# A minibinder for the helical surface of RecX

The surface covered by this binder consists mainly of two helices and the short loop between them, on the regulatory protein RecX from a Prevotellaceae bacterium. The binder is a 66-residue miniprotein that brings two helices of its own to the interface.

Target sequence: MRELTEEQALAKAAALCSGSERCSAQILGKLAAWGISPAAAGRIVIRLRSERFVDDSRYCRAFCADKLRYNHWGRIKIRQALRMQGLEEEDIEQGLDSLDSQEYGQILNEVILQKDKTLHEADSYIRRQKLLRHAYSHGFEPELILKRVGDEE

Starting binder sequence: MSEVEKKIEEWLKVFLEEVERAYKTYLEKAKKGDGKEALKEFKATLKMIRMAFKVSVEFLLEKALQ

Computed backbone of the complex, before any changes:
């Protein structure tokens, strides 16, 4: 394959951004895989950001909403996933803060309810612990889970 | 010197040149007017230069392990 010029790589990266929302680190990873030097890659992403093709804050907001609505992830799991992608804490937290609190609570309720329907456990204490573990594995805050499952002896 | 070490050394040299260029751009803009805006732009540019260097080095090292 012939070597991409900086202008050719910019155009290719812009086309990727038009197809789906991407963060700066994702584009830099593509540029590295295409053989683009870090200096050229940095310039390309600066241009993409100046032209609004890339916006890490926007990316985080979209990611948070998508994972909550379609994967039923709570904030803890969403935060971990965004950190693993190399997003900065400021962008991550404003994305999490943009989630609708009523929708968040409703989805947590659905997660608990759907698990409760499928449990084959007669012991109420053990049943409660399985519900707690399940909702926590989705990344919801323990305080919020406890309010919805209630206490058992 | 391994191929990986030679490439990283070249990238480091260029990285330092890019940082210097960004700083000189900052100085020129600060002289013309608003130092606050020039500093904001410098910080953003420097951050991207560092991220690009980091991602490229990580990619190269991960590829070398395969």
């Amino acid at each position: 394959m012939r070597e991409l010029t900086e202008e050719q790589a910019l155009a290719k990266a812009a086309a990727l951004c038009s197809g789906s929302e991407r963060c700066s680190a994702q584009i830099l990873g593509k540029l590295a895989a295409w053989g683009i030097s870090p200096a050229a890659a940095g310039r390309i992403v600066i241009r993409l950001r100046s032209e609004r093709f890339v916006d890490d804050s926007r990316y985080c907001r979209a990611f948070c909403a998508d994972k909550l609505r379609y994967n039923h992830w709570g904030r803890i799991k969403i935060r971990q996933a965004l950190r693993m992608q190399g997003l900065e804490e400021e962008d991550i937290e404003q994305g999490l803060d943009s989630l609708d609190s009523q929708e968040y609570g409703q989805i947590l309720n659905e997660v608990i309810l759907q698990k409760d329907k499928t449990l084959h456990e007669a012991d109420s204490y053990i049943r409660r612990q399985k519900l707690l573990r399940h909702a926590y594995s989705h990344g919801f805050e323990p305080e919020l889970i406890l309010k919805r499952v209630g206490d058992e002896e | 010197m391994s191929e990986v070490e030679k490439k990283i050394e070249e990238w480091l040299k260029v990285f330092l040149e890019e940082v210097e260029r960004a700083y000189k751009t900052y100085l020129e803009k600060a002289k013309k007017g608003d130092g606050k805006e020039a500093l904001k732009e410098f910080k953003a540019t420097l951050k991207m230069i560092r991220m690009a260097f980091k991602v490229s080095v990580e990619f190269l090292l991960e590829k070398a392990l395969q």

One target helix presents S24, A25, L28, G29, A32 and A33. Beyond the loop residues I36 and S37, the next presents P38, A39, G42, R43, V45, I46 and R49, while E88 lies in a separate loop. The binder's second helix makes most of the contacts, and its first helix reaches target P38 and R43.

All structures and effects described here come from computer prediction, not from measurement. Each round mutates the working design, meaning the best binder so far, and is judged against it. Mutations always refer to the binder.

## The contacts around target P38

Round 1 combines V14G in the first helix with A52G in the second. Binder V14 only grazes target A39, whereas A52 rests against target L28 and P38. Predicted binding is weaker, and the starting sequence remains the working design. G14 still grazes A39, but G52 keeps only faint contact with L28 and P38. Losing the alanine methyl group probably loosens the fit, although glycine at either position could also make a helix less stable.

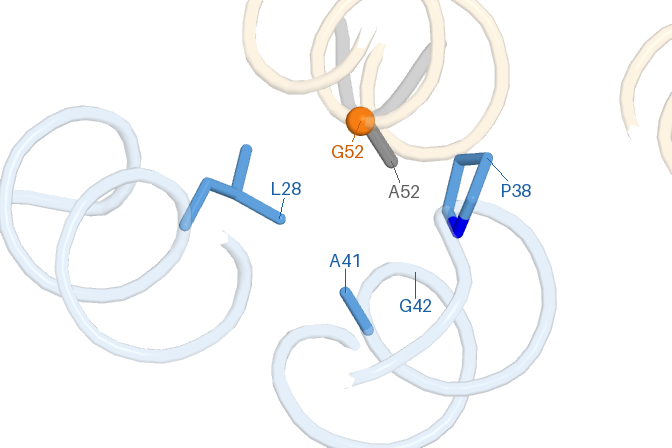
A52G beside target L28, P38, A41 and G42, with the old side chain in gray, the new one in orange and target residues in blue. Here and below, any dashes link polar atoms that lie close in one sampled model; the discussion ignores those that don't recur across predictions.

Round 2 pairs W11F with M48T. Binder W11, in the first helix, lies against target P38, and M48 stretches from the second helix across target S24, G42, V45, I46 and R49. Computed binding goes down sharply, and the pair is discarded. The variant has no reliable placement on the target, so its contacts cannot be read. Both replacements are smaller and threonine is more polar, which suggests a loss of nonpolar contact at one or both sites.

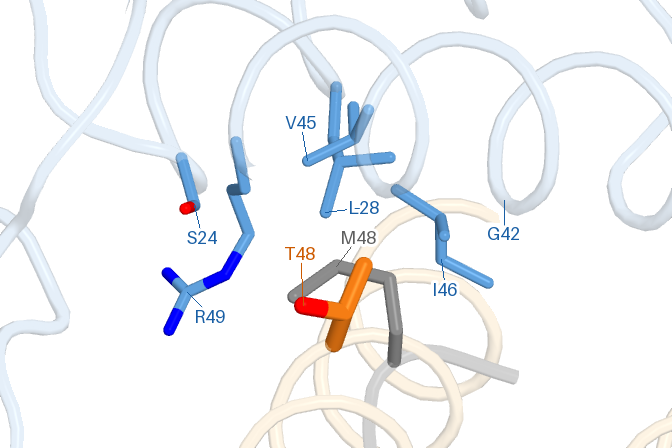
M48T with target S24, L28, G42, V45, I46 and R49.

Round 3 makes W11L alone, exchanging the ring system that covers target P38. The mutation is predicted to be severely damaging and is not kept. The binder's position again becomes uncertain. Aromatic faces stack well against proline rings, and leucine, though hydrophobic, probably cannot replace the broad, flat surface of tryptophan.

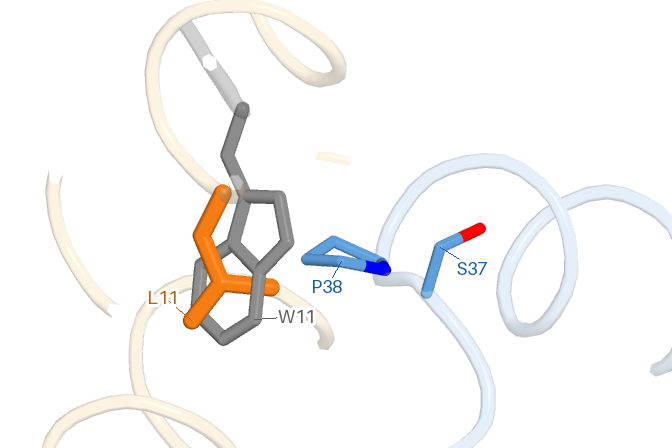
W11L next to target S37 and P38.

## The second helix along target A25 to A33

Round 4 introduces F53I and F59H. Binder F53 just brushes target P38, while F59 lies over target A32 and A33. The modelled interface deteriorates greatly, so both phenylalanines stay. No dependable complex emerges. Histidine is a more polar cover for two alanine methyl groups, but F53I might equally disturb the binder's own packing.

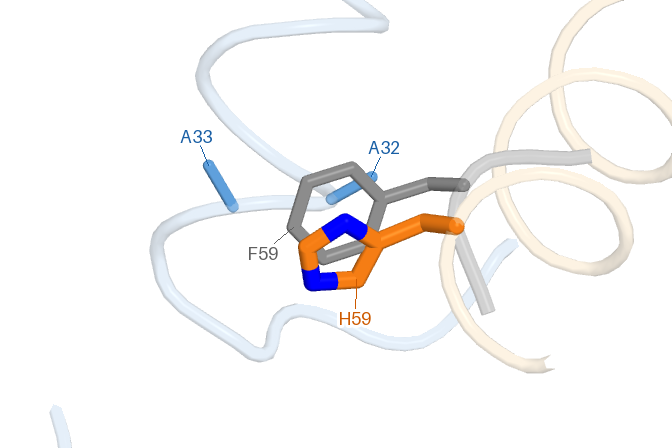
F59H opposite target A32 and A33.

Round 5 tests V55L with F59W. Binder V55 touches target L28, one helical turn from the contact of F59 with target A32 and A33. Predicted binding is much weaker, and the pair is dropped. The prediction cannot settle on a bound arrangement. Both side chains remain hydrophobic but grow, so crowding against the target helix is a plausible explanation.

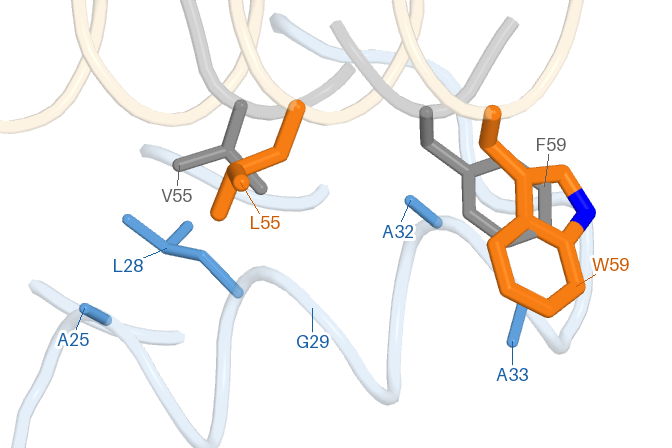
F59W and V55L with target A25, L28, G29, A32 and A33.

Round 6 makes M51E and V55E. Binder M51 spans target S24, A25 and L28, sharing the leucine with V55. Together the mutations are predicted to be very harmful, and neither is retained. The binder cannot be placed with confidence. Burying carboxylates means stripping away their water, and this largely nonpolar patch probably offers little in return.

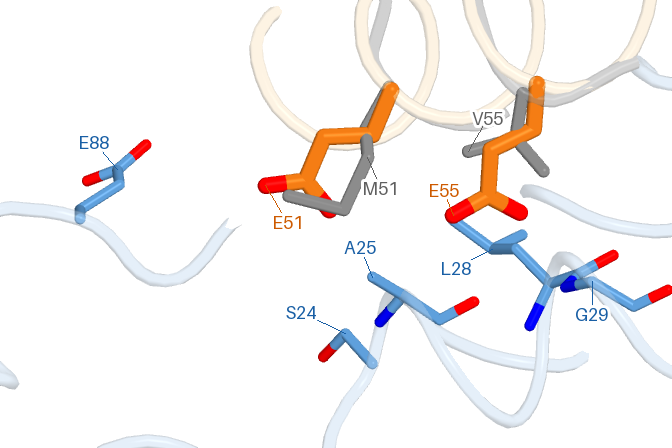
M51E and V55E, laid onto the earlier design's pose, with target S24, A25, L28, G29 and E88.

## The face formed by target G42 to R49

Round 7 makes the single mutation T45S in the second helix, where threonine lightly touches target I46. Computed binding drops steeply, and threonine stays. S45 has no consistent contact with the target. Serine may simply be too small to reach I46, but the loss of so light a contact does not explain so large an effect.

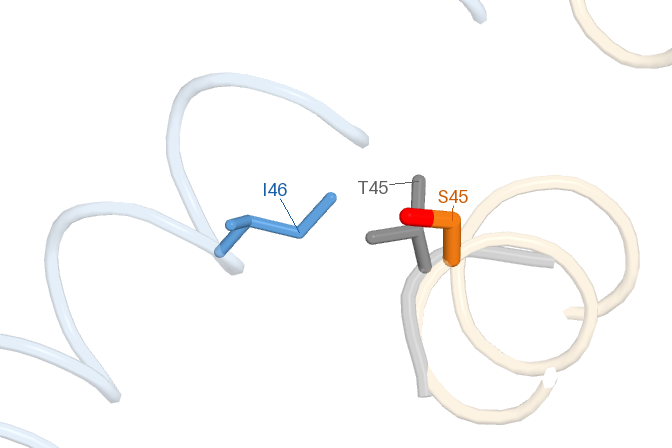
T45S near target I46.

Round 8 combines M48H with A52G. Binder M48 covers target S24 and the face from G42 to R49, and A52 meets target L28 and P38. The combination is predicted to be highly damaging and is set aside. No trustworthy structure of the complex results. The fall exceeds that of round 1, which also contained A52G, so a rigid, polar histidine may be a poor partner for target V45 and I46. The mutation is not tested alone, however.

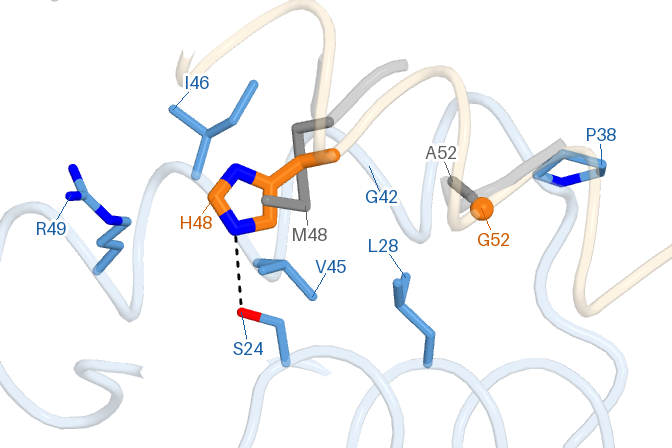
M48H and A52G with target S24, L28, P38, G42, V45, I46 and R49.

Round 9 brings together R21K and M48I. Binder R21, in the first helix, has no lasting target contact, while M48 touches target S24, G42, V45, I46 and R49. Predicted binding is stronger, and this variant becomes the working design. I48 gives up S24 but keeps the rest, and K21 lies near target R43, a like charge that offers no obvious benefit. Isoleucine is hydrophobic and less flexible than methionine, so it may fit the V45 and I46 surface at a lower entropic cost. The gain nevertheless belongs to the pair.

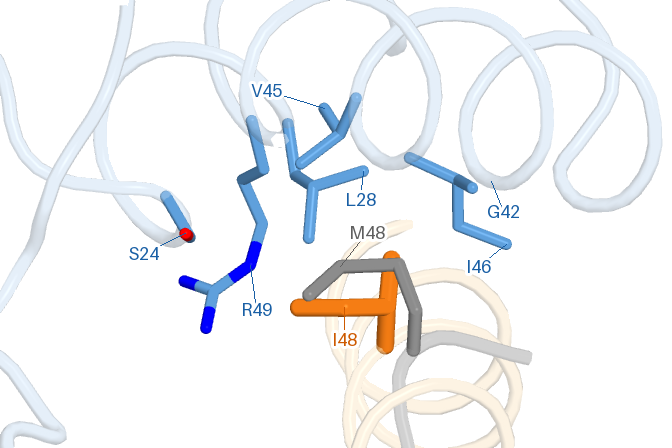
M48I among target S24, L28, G42, V45, I46 and R49.

## The target loops and neighboring helices

Round 10 makes S56N in the second helix, where serine sits against target P38. The modelled interface deteriorates markedly, and the mutation is rejected. N56 touches target A32 as well as P38, and binder V14 now rests on target A39. More contact evidently need not mean a better fit. The larger side chain may shift the binder out of position or bury an amide without hydrogen-bonding partners.

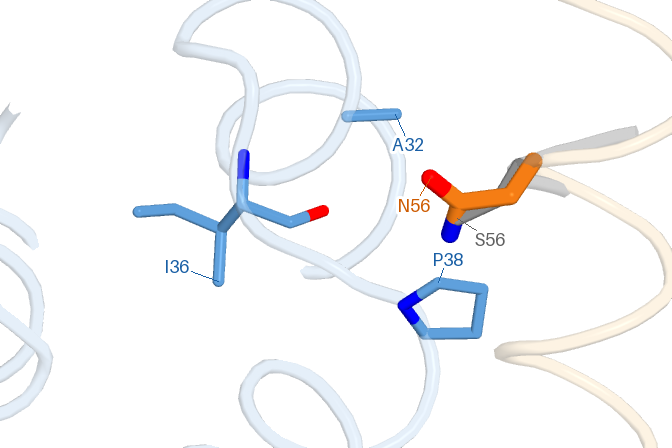
S56N with target A32, I36 and P38.

Round 11 pairs K47E with A52P, both in the second helix. In the working design, binder K47 lies against target E88, forms salt bridges with target D56 and D91, and comes near the like charge of target R49. Binder A52 contacts target L28 and P38. Computed binding goes far down, and both original residues remain. The complex has no well-defined geometry. Either mutation could be responsible, since glutamate brings negative charge to an acidic patch and proline breaks the backbone hydrogen bonding of a helix.

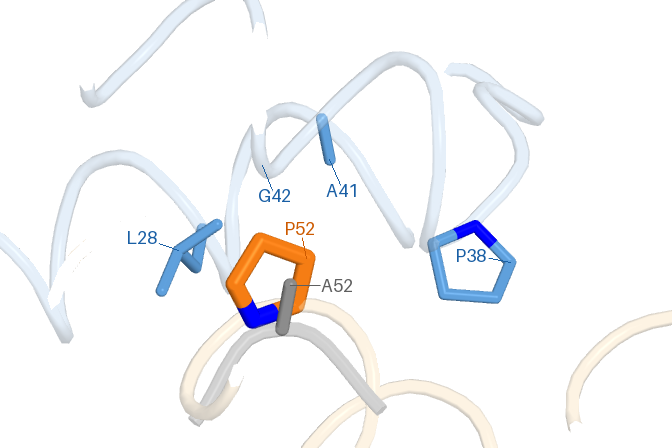
A52P, laid onto the earlier design's pose, with target L28, P38, A41 and G42.

Round 12 makes M51V, shortening the side chain that lies over target S24, A25 and L28. The mutation is predicted to be tolerated, with no clear gain, so the working design keeps methionine. V51 holds A25 and L28 but loses S24, and the salt bridge between binder E18 and target R43 also disappears. Nonpolar contact with A25 and L28 seems sufficient to sustain this site.

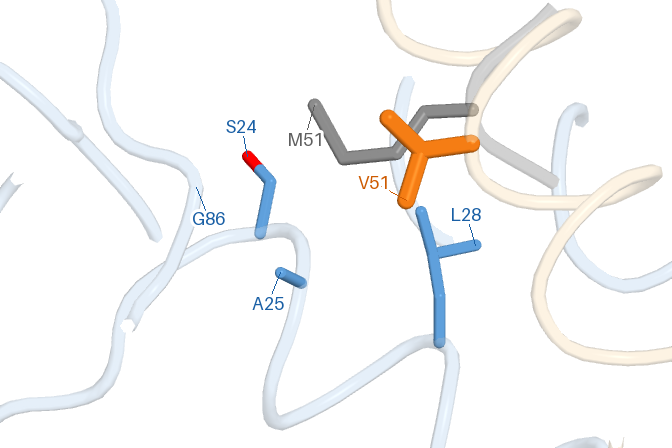
M51V with target S24, A25, L28 and G86.

Round 13 tries W11V at the first helix's contact with target P38. Predicted binding is far weaker, and tryptophan is retained. The binder finds no convincing position on the target. Valine, like leucine, probably covers too little of the proline, and its branching close to the backbone is also less suited to a helix.

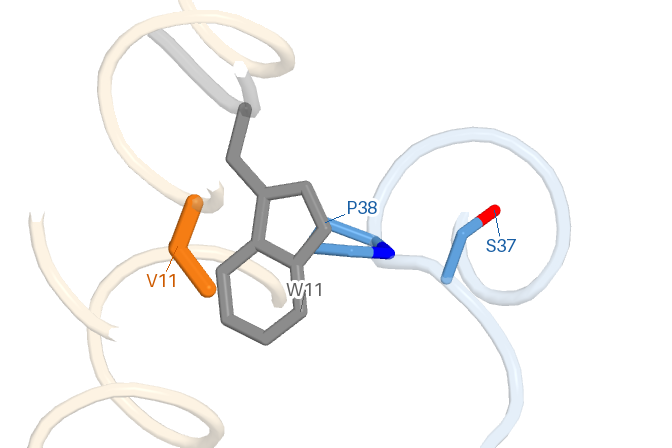
W11V beside target S37 and P38.

Round 14 combines K47M and S56L. Binder K47 faces the acidic target residues D56, E88 and D91, while binder S56 touches target P38. The pair is predicted to be very harmful and goes no further. The bound arrangement is too uncertain to show new contacts. Methionine cannot form salt bridges, and leucine may be too bulky at position 56, in keeping with the result for asparagine.

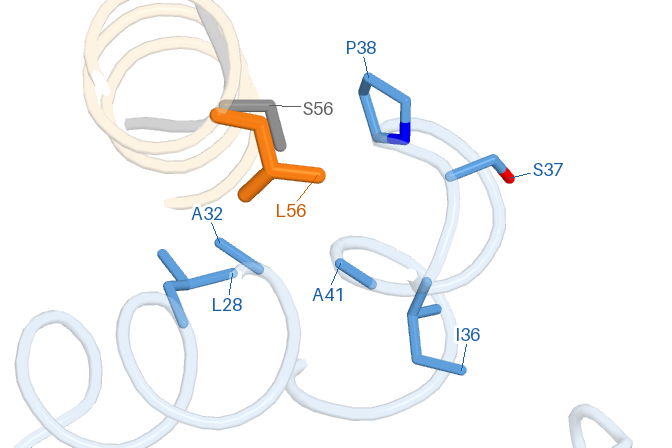
S56L with target L28, A32, I36, S37, P38 and A41.

Round 15 introduces S56I and F59V, replacing the serine on target P38 and the phenylalanine on target A32 and A33. The modelled interface deteriorates severely, leaving the working design as it was. Once more the binder's placement is unreliable. Isoleucine may crowd the proline while valine leaves the alanines partly uncovered, though the two effects cannot be separated.

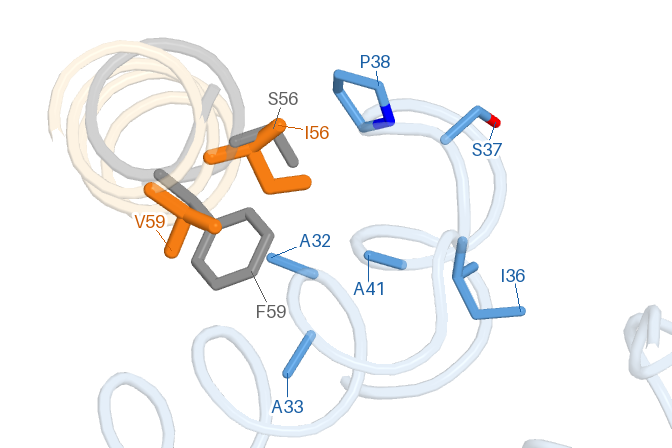
S56I and F59V with target A32, A33, I36, S37, P38 and A41.

## The contacts at target A25 and I46

Round 16 makes M51L, again changing the residue over target S24, A25 and L28. The mutation is predicted to be advantageous and joins the working design. L51 touches the same target residues, so the contacts alone do not explain the gain. Leucine favors helices, is less flexible than methionine and reaches farther than valine, which may allow a snugger fit.

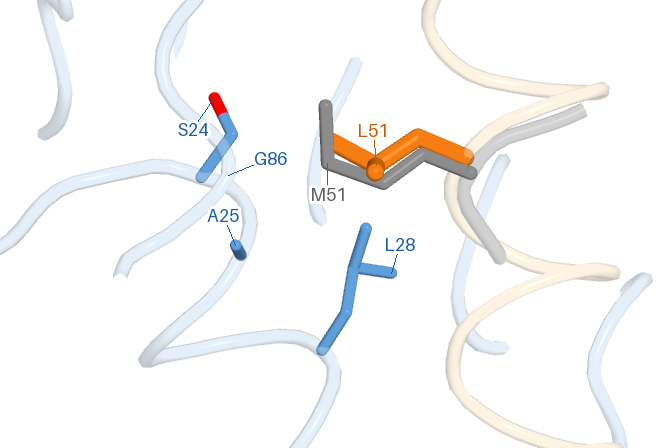
M51L against target S24, A25, L28 and G86.

Round 17 pairs V14G with T45N. Binder V14 skims target A39, and T45 makes only slight contact with target I46. Computed binding goes up, and both mutations are carried forward. G14 still skims A39, but N45 now rests firmly on I46, and binder E18 gains close contact with target R43. The longer reach of asparagine may help, consistent with the loss seen for serine, or glycine may let the first helix settle closer. The result also suggests that A52G was the more costly mutation in round 1.

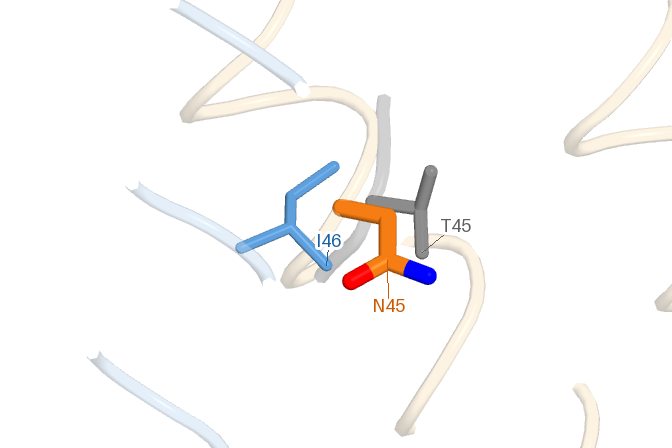
T45N beside target I46.

## The resulting complex

The best design overall is the one from round 17, carrying V14G, R21K, T45N, M48I and M51L. Its predicted binding is much stronger than that of the starting design, and its interface is modelled with confidence.

Final binder sequence: MSEVEKKIEEWLKGFLEEVEKAYKTYLEKAKKGDGKEALKEFKANLKIIRLAFKVSVEFLLEKALQ

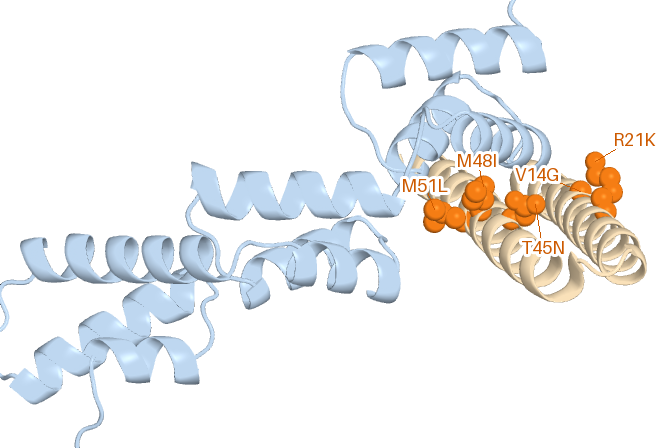
The whole final complex, with the target in pale blue, the binder in pale orange and the side chains that differ from the start as orange spheres.

## What this surface asks of a binder

The predictions favor a helix that lays closely fitted nonpolar side chains across both target helices. Leucine is preferred at binder position 51, over target S24, A25 and L28, with methionine and valine as workable alternatives. The best design also places I48 on target G42, V45 and I46, V55 on L28, and F59 on A32 and A33, although these positions were changed only in pairs of mutations.

Around target P38, the predictions favor a large aromatic residue, binder W11, together with the small A52 and S56. Near target I46, they favor enough reach at position 45: asparagine, introduced with G14, contacts it alongside binder I48 and I49. At the edges, the best design keeps binder K47 by target E88 and a salt bridge from binder E18 to target R43, though one variant loses that bridge without a predicted penalty.

The clearest things to avoid, because each fares badly alone, are leucine or valine at position 11, serine at 45 and asparagine at 56. Paired mutations also argue against polar or charged residues at 48, 51 and 55, glycine or proline at 52, added bulk at 55 or 56, and replacing K47 or F59.